Engineer: The target is Large polyvalent protein associated domain-containing protein, possibly one domain of it: MWKNLKIENVGAIERCVAEFQIWAHNILPYGKMKIKIYESQEGKFYGYTDIRIIRKFDDSPEGAVGHGKTIEEALMDTVNHFMQIANEDYPAYEYPNGLPEEKIVYSDYSDF

The starting design is a 79-residue minibinder: SPDDEEAEVDITVEVLGRTYDVEVFMKRIGKYLNLAVYINGKKVAYARAYRDDSGEVVVRASDRRLNYFMEQVVEKLLQ

Where do they meet?

Analyst: The binder's strands and loops cover target strands bearing Lys44, Tyr46, Glu62 and His67, a helix bearing Asp77, His81 and Glu88, and the regions around Asp58 and Asp111. Every structure and outcome here is computed, with no binding measurements behind it. Each mutant is compared with the parent, the best design so far.

Engineer: Binder Ser62, in a loop, rests against target Gly63. What does p.Ser62Glu do?

Analyst: Predicted binding is essentially unchanged. The glutamate forms a salt bridge with target Arg52, hydrogen-bonds to the Gly63 backbone and touches Val65. Binder Lys43 stops packing on target Glu62, perhaps offsetting the gain. The parent stays.

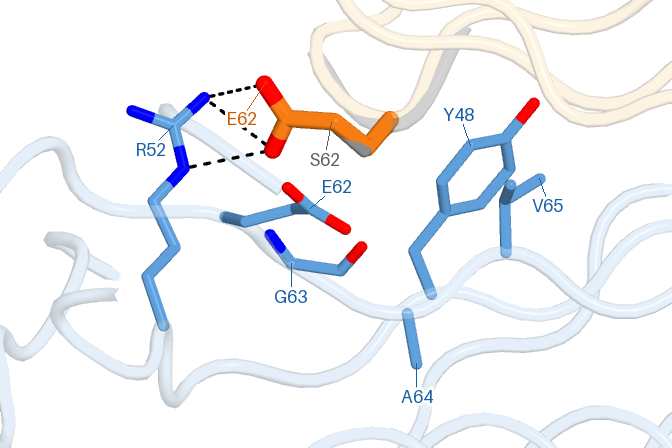
The p.Ser62Glu edit near target Arg52, Gly63 and Val65, with the old side chain gray, the new orange and target residues blue. In every panel, a dashed line is a polar contact in that particular model; the text counts only contacts that most of the models share.

Engineer: On strand 4, binder Lys43 pairs with target Asp58 and Glu62 and hydrogen-bonds to Ser60. How about p.Lys43Tyr?

Analyst: It underperforms in silico. Tyrosine lies against Ser60 but makes neither salt bridge, suggesting that this acidic patch needs a positive partner.

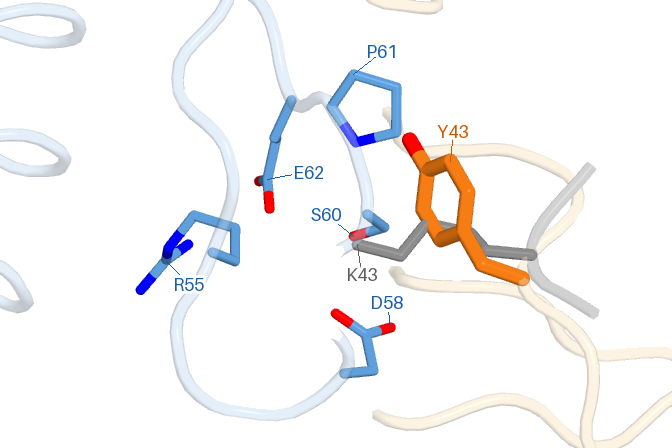
The p.Lys43Tyr edit beside target Asp58, Ser60 and Glu62.

Engineer: And p.Ile29Arg on strand 2, where the isoleucine leans on target Gln84?

Analyst: It is a comparable predicted binder. Arginine trades that packing for a salt bridge with target Glu88, apparently an even exchange, so Ile29 remains.

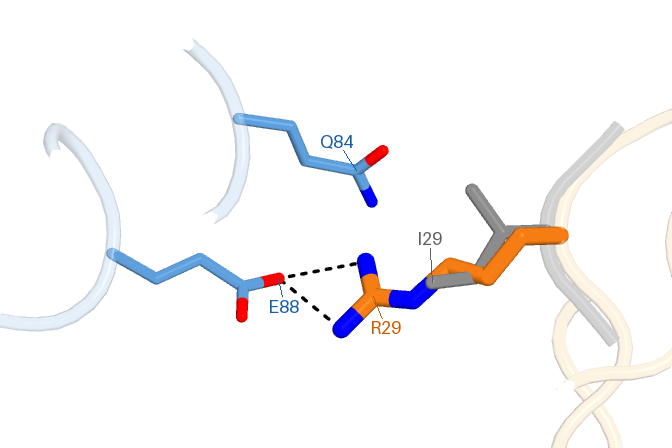
The p.Ile29Arg edit near target Gln84 and Glu88.

Engineer: Take p.Tyr46Phe, p.Arg48Glu and p.Val59Phe together. Binder Tyr46 packs on target Glu62 and hydrogen-bonds to His81. Binder Arg48 pairs with target Asp77 and hydrogen-bonds to His81 and the Val65 backbone. Binder Val59 only grazes target His67.

Analyst: This mutant is expected to be a much weaker binder, and cannot be placed reliably on the target. Removing a hydroxyl, reversing a charge and adding bulk could each contribute.

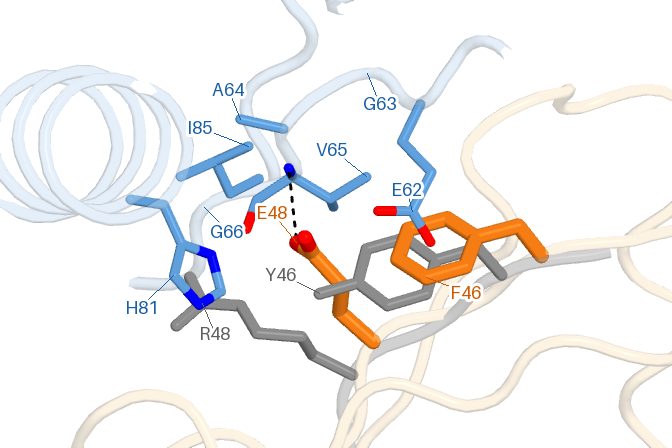
The p.Arg48Glu and p.Tyr46Phe edits near target Glu62, Val65 and His81.

Engineer: What about p.Lys43Glu, replacing the lysine between target Asp58 and Glu62?

Analyst: Predicted binding is far weaker, with no dependable docking position. A carboxylate facing two others probably turns attraction into repulsion.

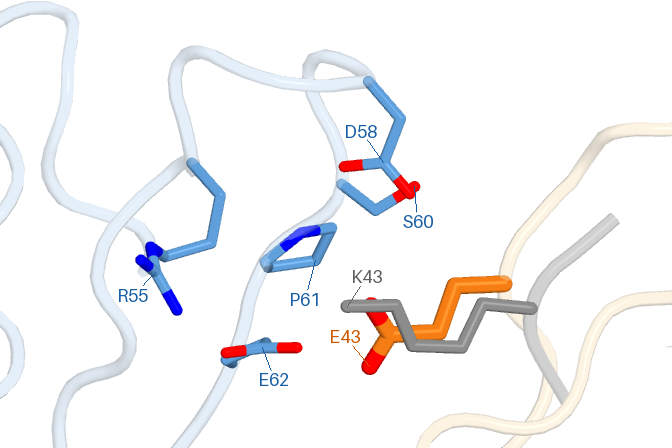
The p.Lys43Glu edit beside target Asp58, Ser60 and Glu62.

Engineer: Suppose p.Lys43Tyr, at that patch, comes with p.Lys27His and p.Asn67Met. Binder Lys27 pairs with target Glu88, and binder Asn67, in the helix, brushes target Tyr48.

Analyst: The combination is predicted to impair binding severely, and its placement is uncertain. Tyrosine alone costs less, so the other edits probably add to the damage, in unknown shares.

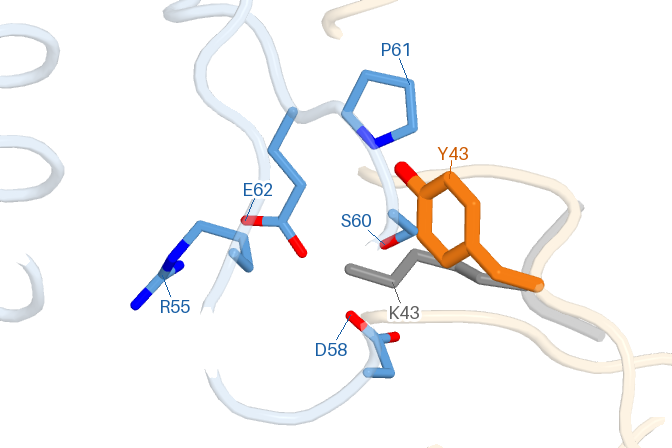
The p.Lys43Tyr edit, with the mutant laid onto the parent's pose, near target Asp58, Ser60 and Glu62.

Engineer: And p.Asn67Ile alone, given that light touch on target Tyr48?

Analyst: It is a poorer predicted binder, without a trustworthy pose. So faint a contact doesn't explain that; the asparagine may support the binder's own structure.

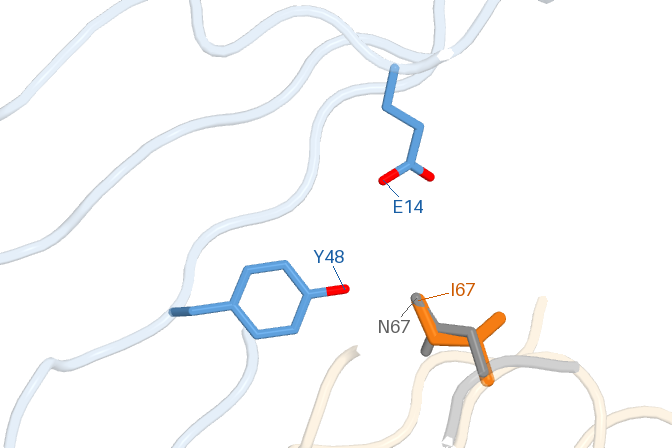
The p.Asn67Ile edit near target Glu14 and Tyr48.

Engineer: On strand 5, binder Arg60 pairs with target Glu14 and lies against Tyr46 and His67. What happens with p.Arg60Tyr?

Analyst: It performs about equally in silico. The new ring packs on target Tyr46 and hydrogen-bonds to it, which may compensate for the lost salt bridge. The parent keeps arginine.

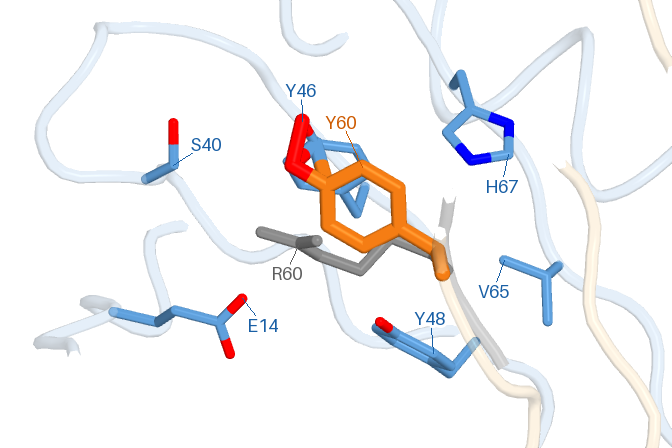
The p.Arg60Tyr edit among target Glu14, Tyr46 and His67.

Engineer: How does p.Lys43Arg fare, at the lysine contacting target Asp58, Ser60 and Glu62?

Analyst: It is expected to be a stronger binder and becomes the parent. Both salt bridges survive, though the Ser60 hydrogen bond goes, and binder Tyr38 now packs on target Asp58. Arginine's broad, charged tip may span the two acids better than lysine's.

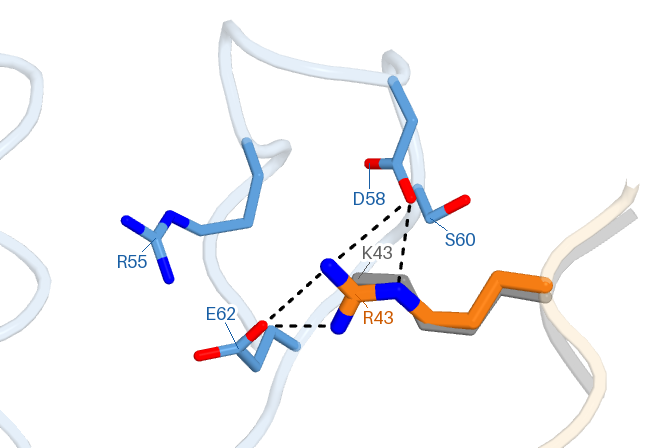
The p.Lys43Arg edit beside target Asp58, Ser60 and Glu62.

Engineer: Binder Ala61, on strand 5, scarcely reaches target Tyr48 and Val65. What of p.Ala61Leu?

Analyst: It underperforms badly in silico, and no reliable complex emerges. Leucine may be too bulky here, but the contacts don't establish a cause.

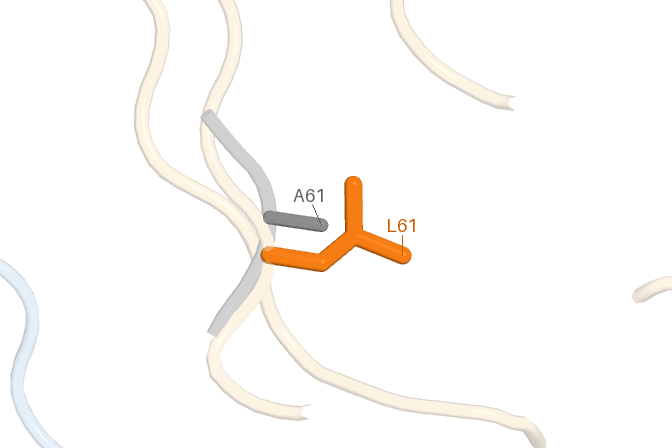
The p.Ala61Leu edit, with no target residue close enough to draw.

Engineer: What does p.Arg48Glu do by itself, at the arginine engaging target Val65, Asp77 and His81?

Analyst: Predicted binding is much weaker, and the pose is unresolved. An acid near Asp77 is presumably repelled. This edit could suffice to explain the earlier mutant containing it, leaving the phenylalanines' effects unknown.

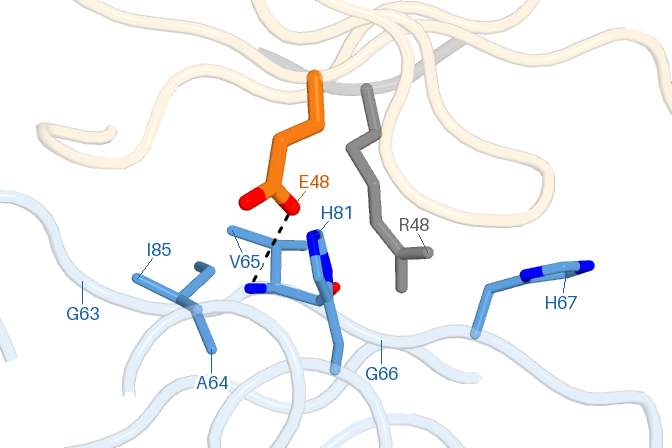
The p.Arg48Glu edit near target Val65, His67 and His81.

Engineer: And swapping that same arginine for a neutral residue, with p.Arg48Thr?

Analyst: That is a far poorer predicted binder too. Threonine hydrogen-bonds to target His67 but loses all of arginine's contacts. Avoiding repulsion seems insufficient: reach and positive charge probably both matter.

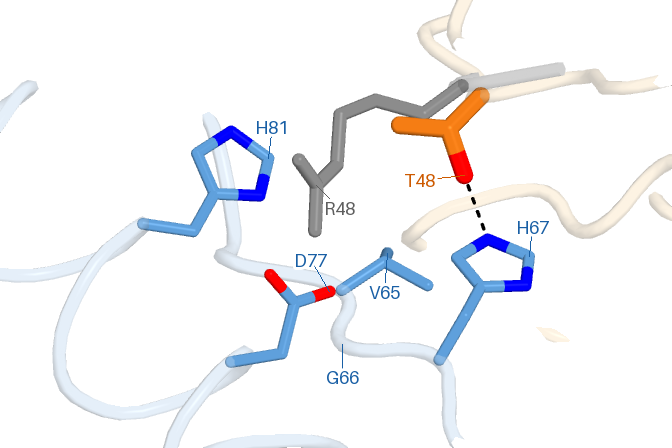
The p.Arg48Thr edit near target Val65, His67, Asp77 and His81.

Engineer: Binder Asp52, on strand 4, forms a salt bridge with target Lys44. What about p.Asp52Gln?

Analyst: It is predicted to impair binding. Neutral glutamine hardly meets Lys44, so the charge pair likely matters. Binder Val58 also loses Lys44, and binder Lys27 loses target Glu88.

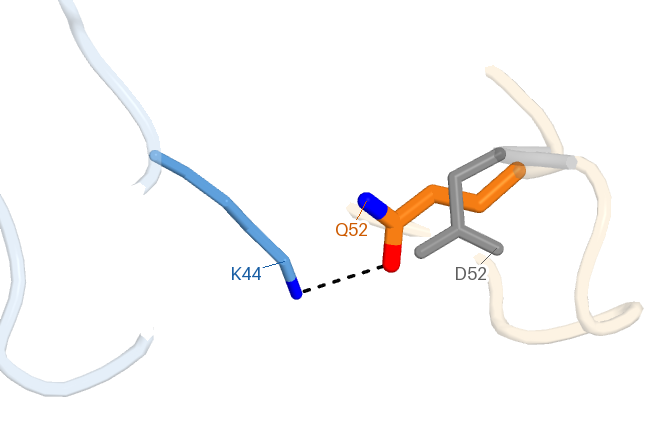
The p.Asp52Gln edit beside target Lys44.

Engineer: Consider p.Arg43Glu, p.Arg48Ile and p.Asp52Thr. The old residues pair with target Asp58 and Glu62, with Asp77, and with Lys44, respectively.

Analyst: The mutant is expected to be a far weaker binder, with no convincing placement. Each edit removes a complementary charge, but their effects can't be separated.

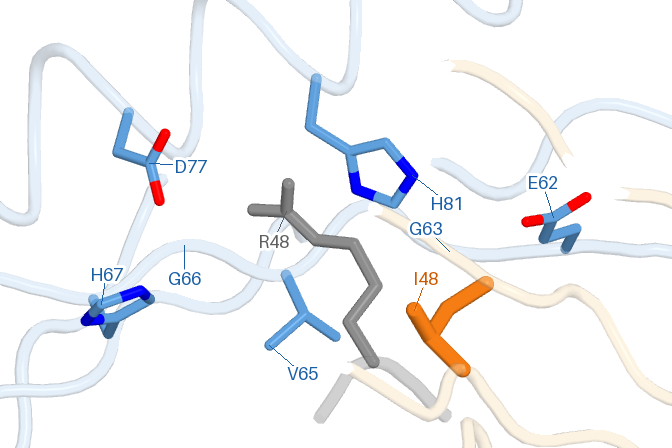
The p.Arg48Ile edit near target Val65, Asp77 and His81.

Engineer: Binder Asp63, in a loop, sits near the like-charged target Asp111. What follows from p.Asp63Arg?

Analyst: It outperforms the parent in silico and replaces it. Arginine packs on Asp111 and forms a salt bridge, while neighboring binder Arg64 gains packing and a backbone hydrogen bond there. Turning repulsion into attraction seems to outweigh the nearby positive charge of target Arg52 and the loss of binder Lys27's bridge to target Glu88.

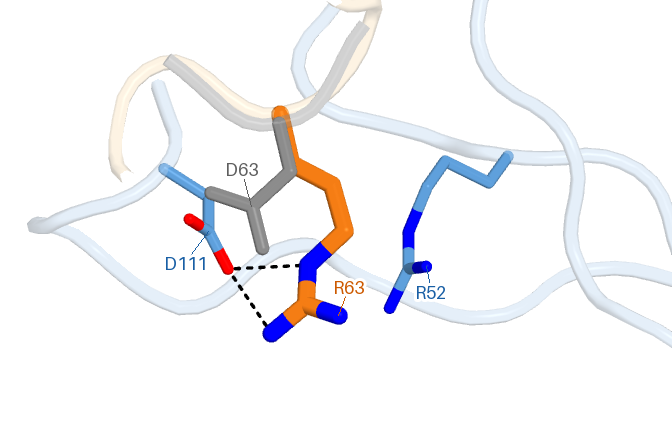
The p.Asp63Arg edit near target Arg52 and Asp111.

Engineer: How about p.Leu16Lys, p.Lys27Arg and p.Val58Ile? Binder Leu16, in a loop, and Lys27 have no steady target contact in this parent, while Val58 packs on target Lys44 and Tyr46.

Analyst: Predicted binding is stronger, and all three edits carry forward. Binder Arg27 restores the bridge to target Glu88, Ile58 packs only on target Lys44, and Lys16 has no lasting contact. The bridge may help, but no edit is isolated.

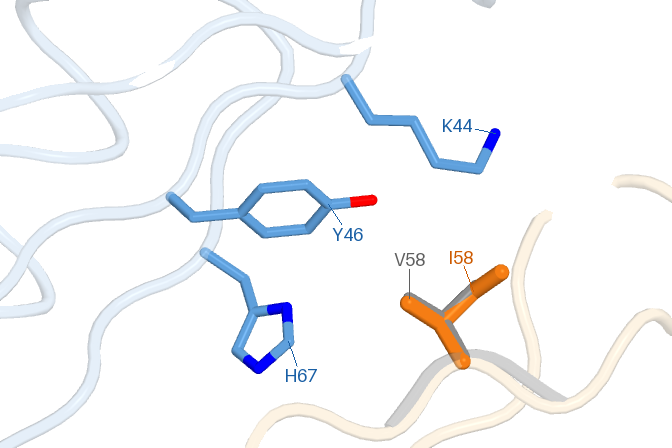
The p.Val58Ile edit near target Lys44, Tyr46 and His67.

Engineer: Which design is best overall?

Analyst: The one combining p.Leu16Lys, p.Lys27Arg, p.Lys43Arg, p.Val58Ile and p.Asp63Arg. It is a far better predicted binder than the start, with a confidently modelled interface: SPDDEEAEVDITVEVKGRTYDVEVFMRRIGKYLNLAVYINGKRVAYARAYRDDSGEVIVRASRRRLNYFMEQVVEKLLQ

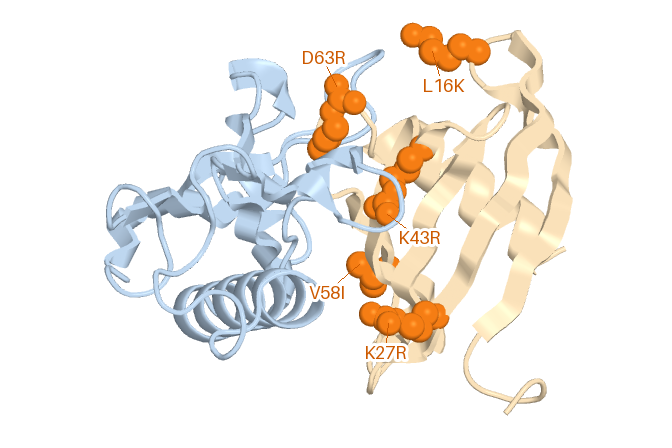
The final complex, with the target pale blue, the binder pale orange and side chains differing from the start as orange spheres.

Engineer: So what does this target want?

Analyst: The predictions favor complementary charges with enough reach: binder Arg43 for target Asp58 and Glu62, Arg48 for Asp77, His81 and Val65, Arg63 for Asp111, and Asp52 for Lys44. Arg27 facing target Glu88 is plausible but less certain. Binder Tyr32, Tyr38, Tyr46 and Tyr50 supply aromatic packing, and Arg64 and Arg65 also hold target Asp111, though none is tested alone. Binder positions 29, 60 and 62 tolerate the alternatives tried, so a new salt bridge need not bring a gain. The predictions argue against acids at binder positions 43, 48 and 63, neutral replacements at 43, 48 and 52, and larger hydrophobic side chains at 61 and 67, even though those two hardly touch the target.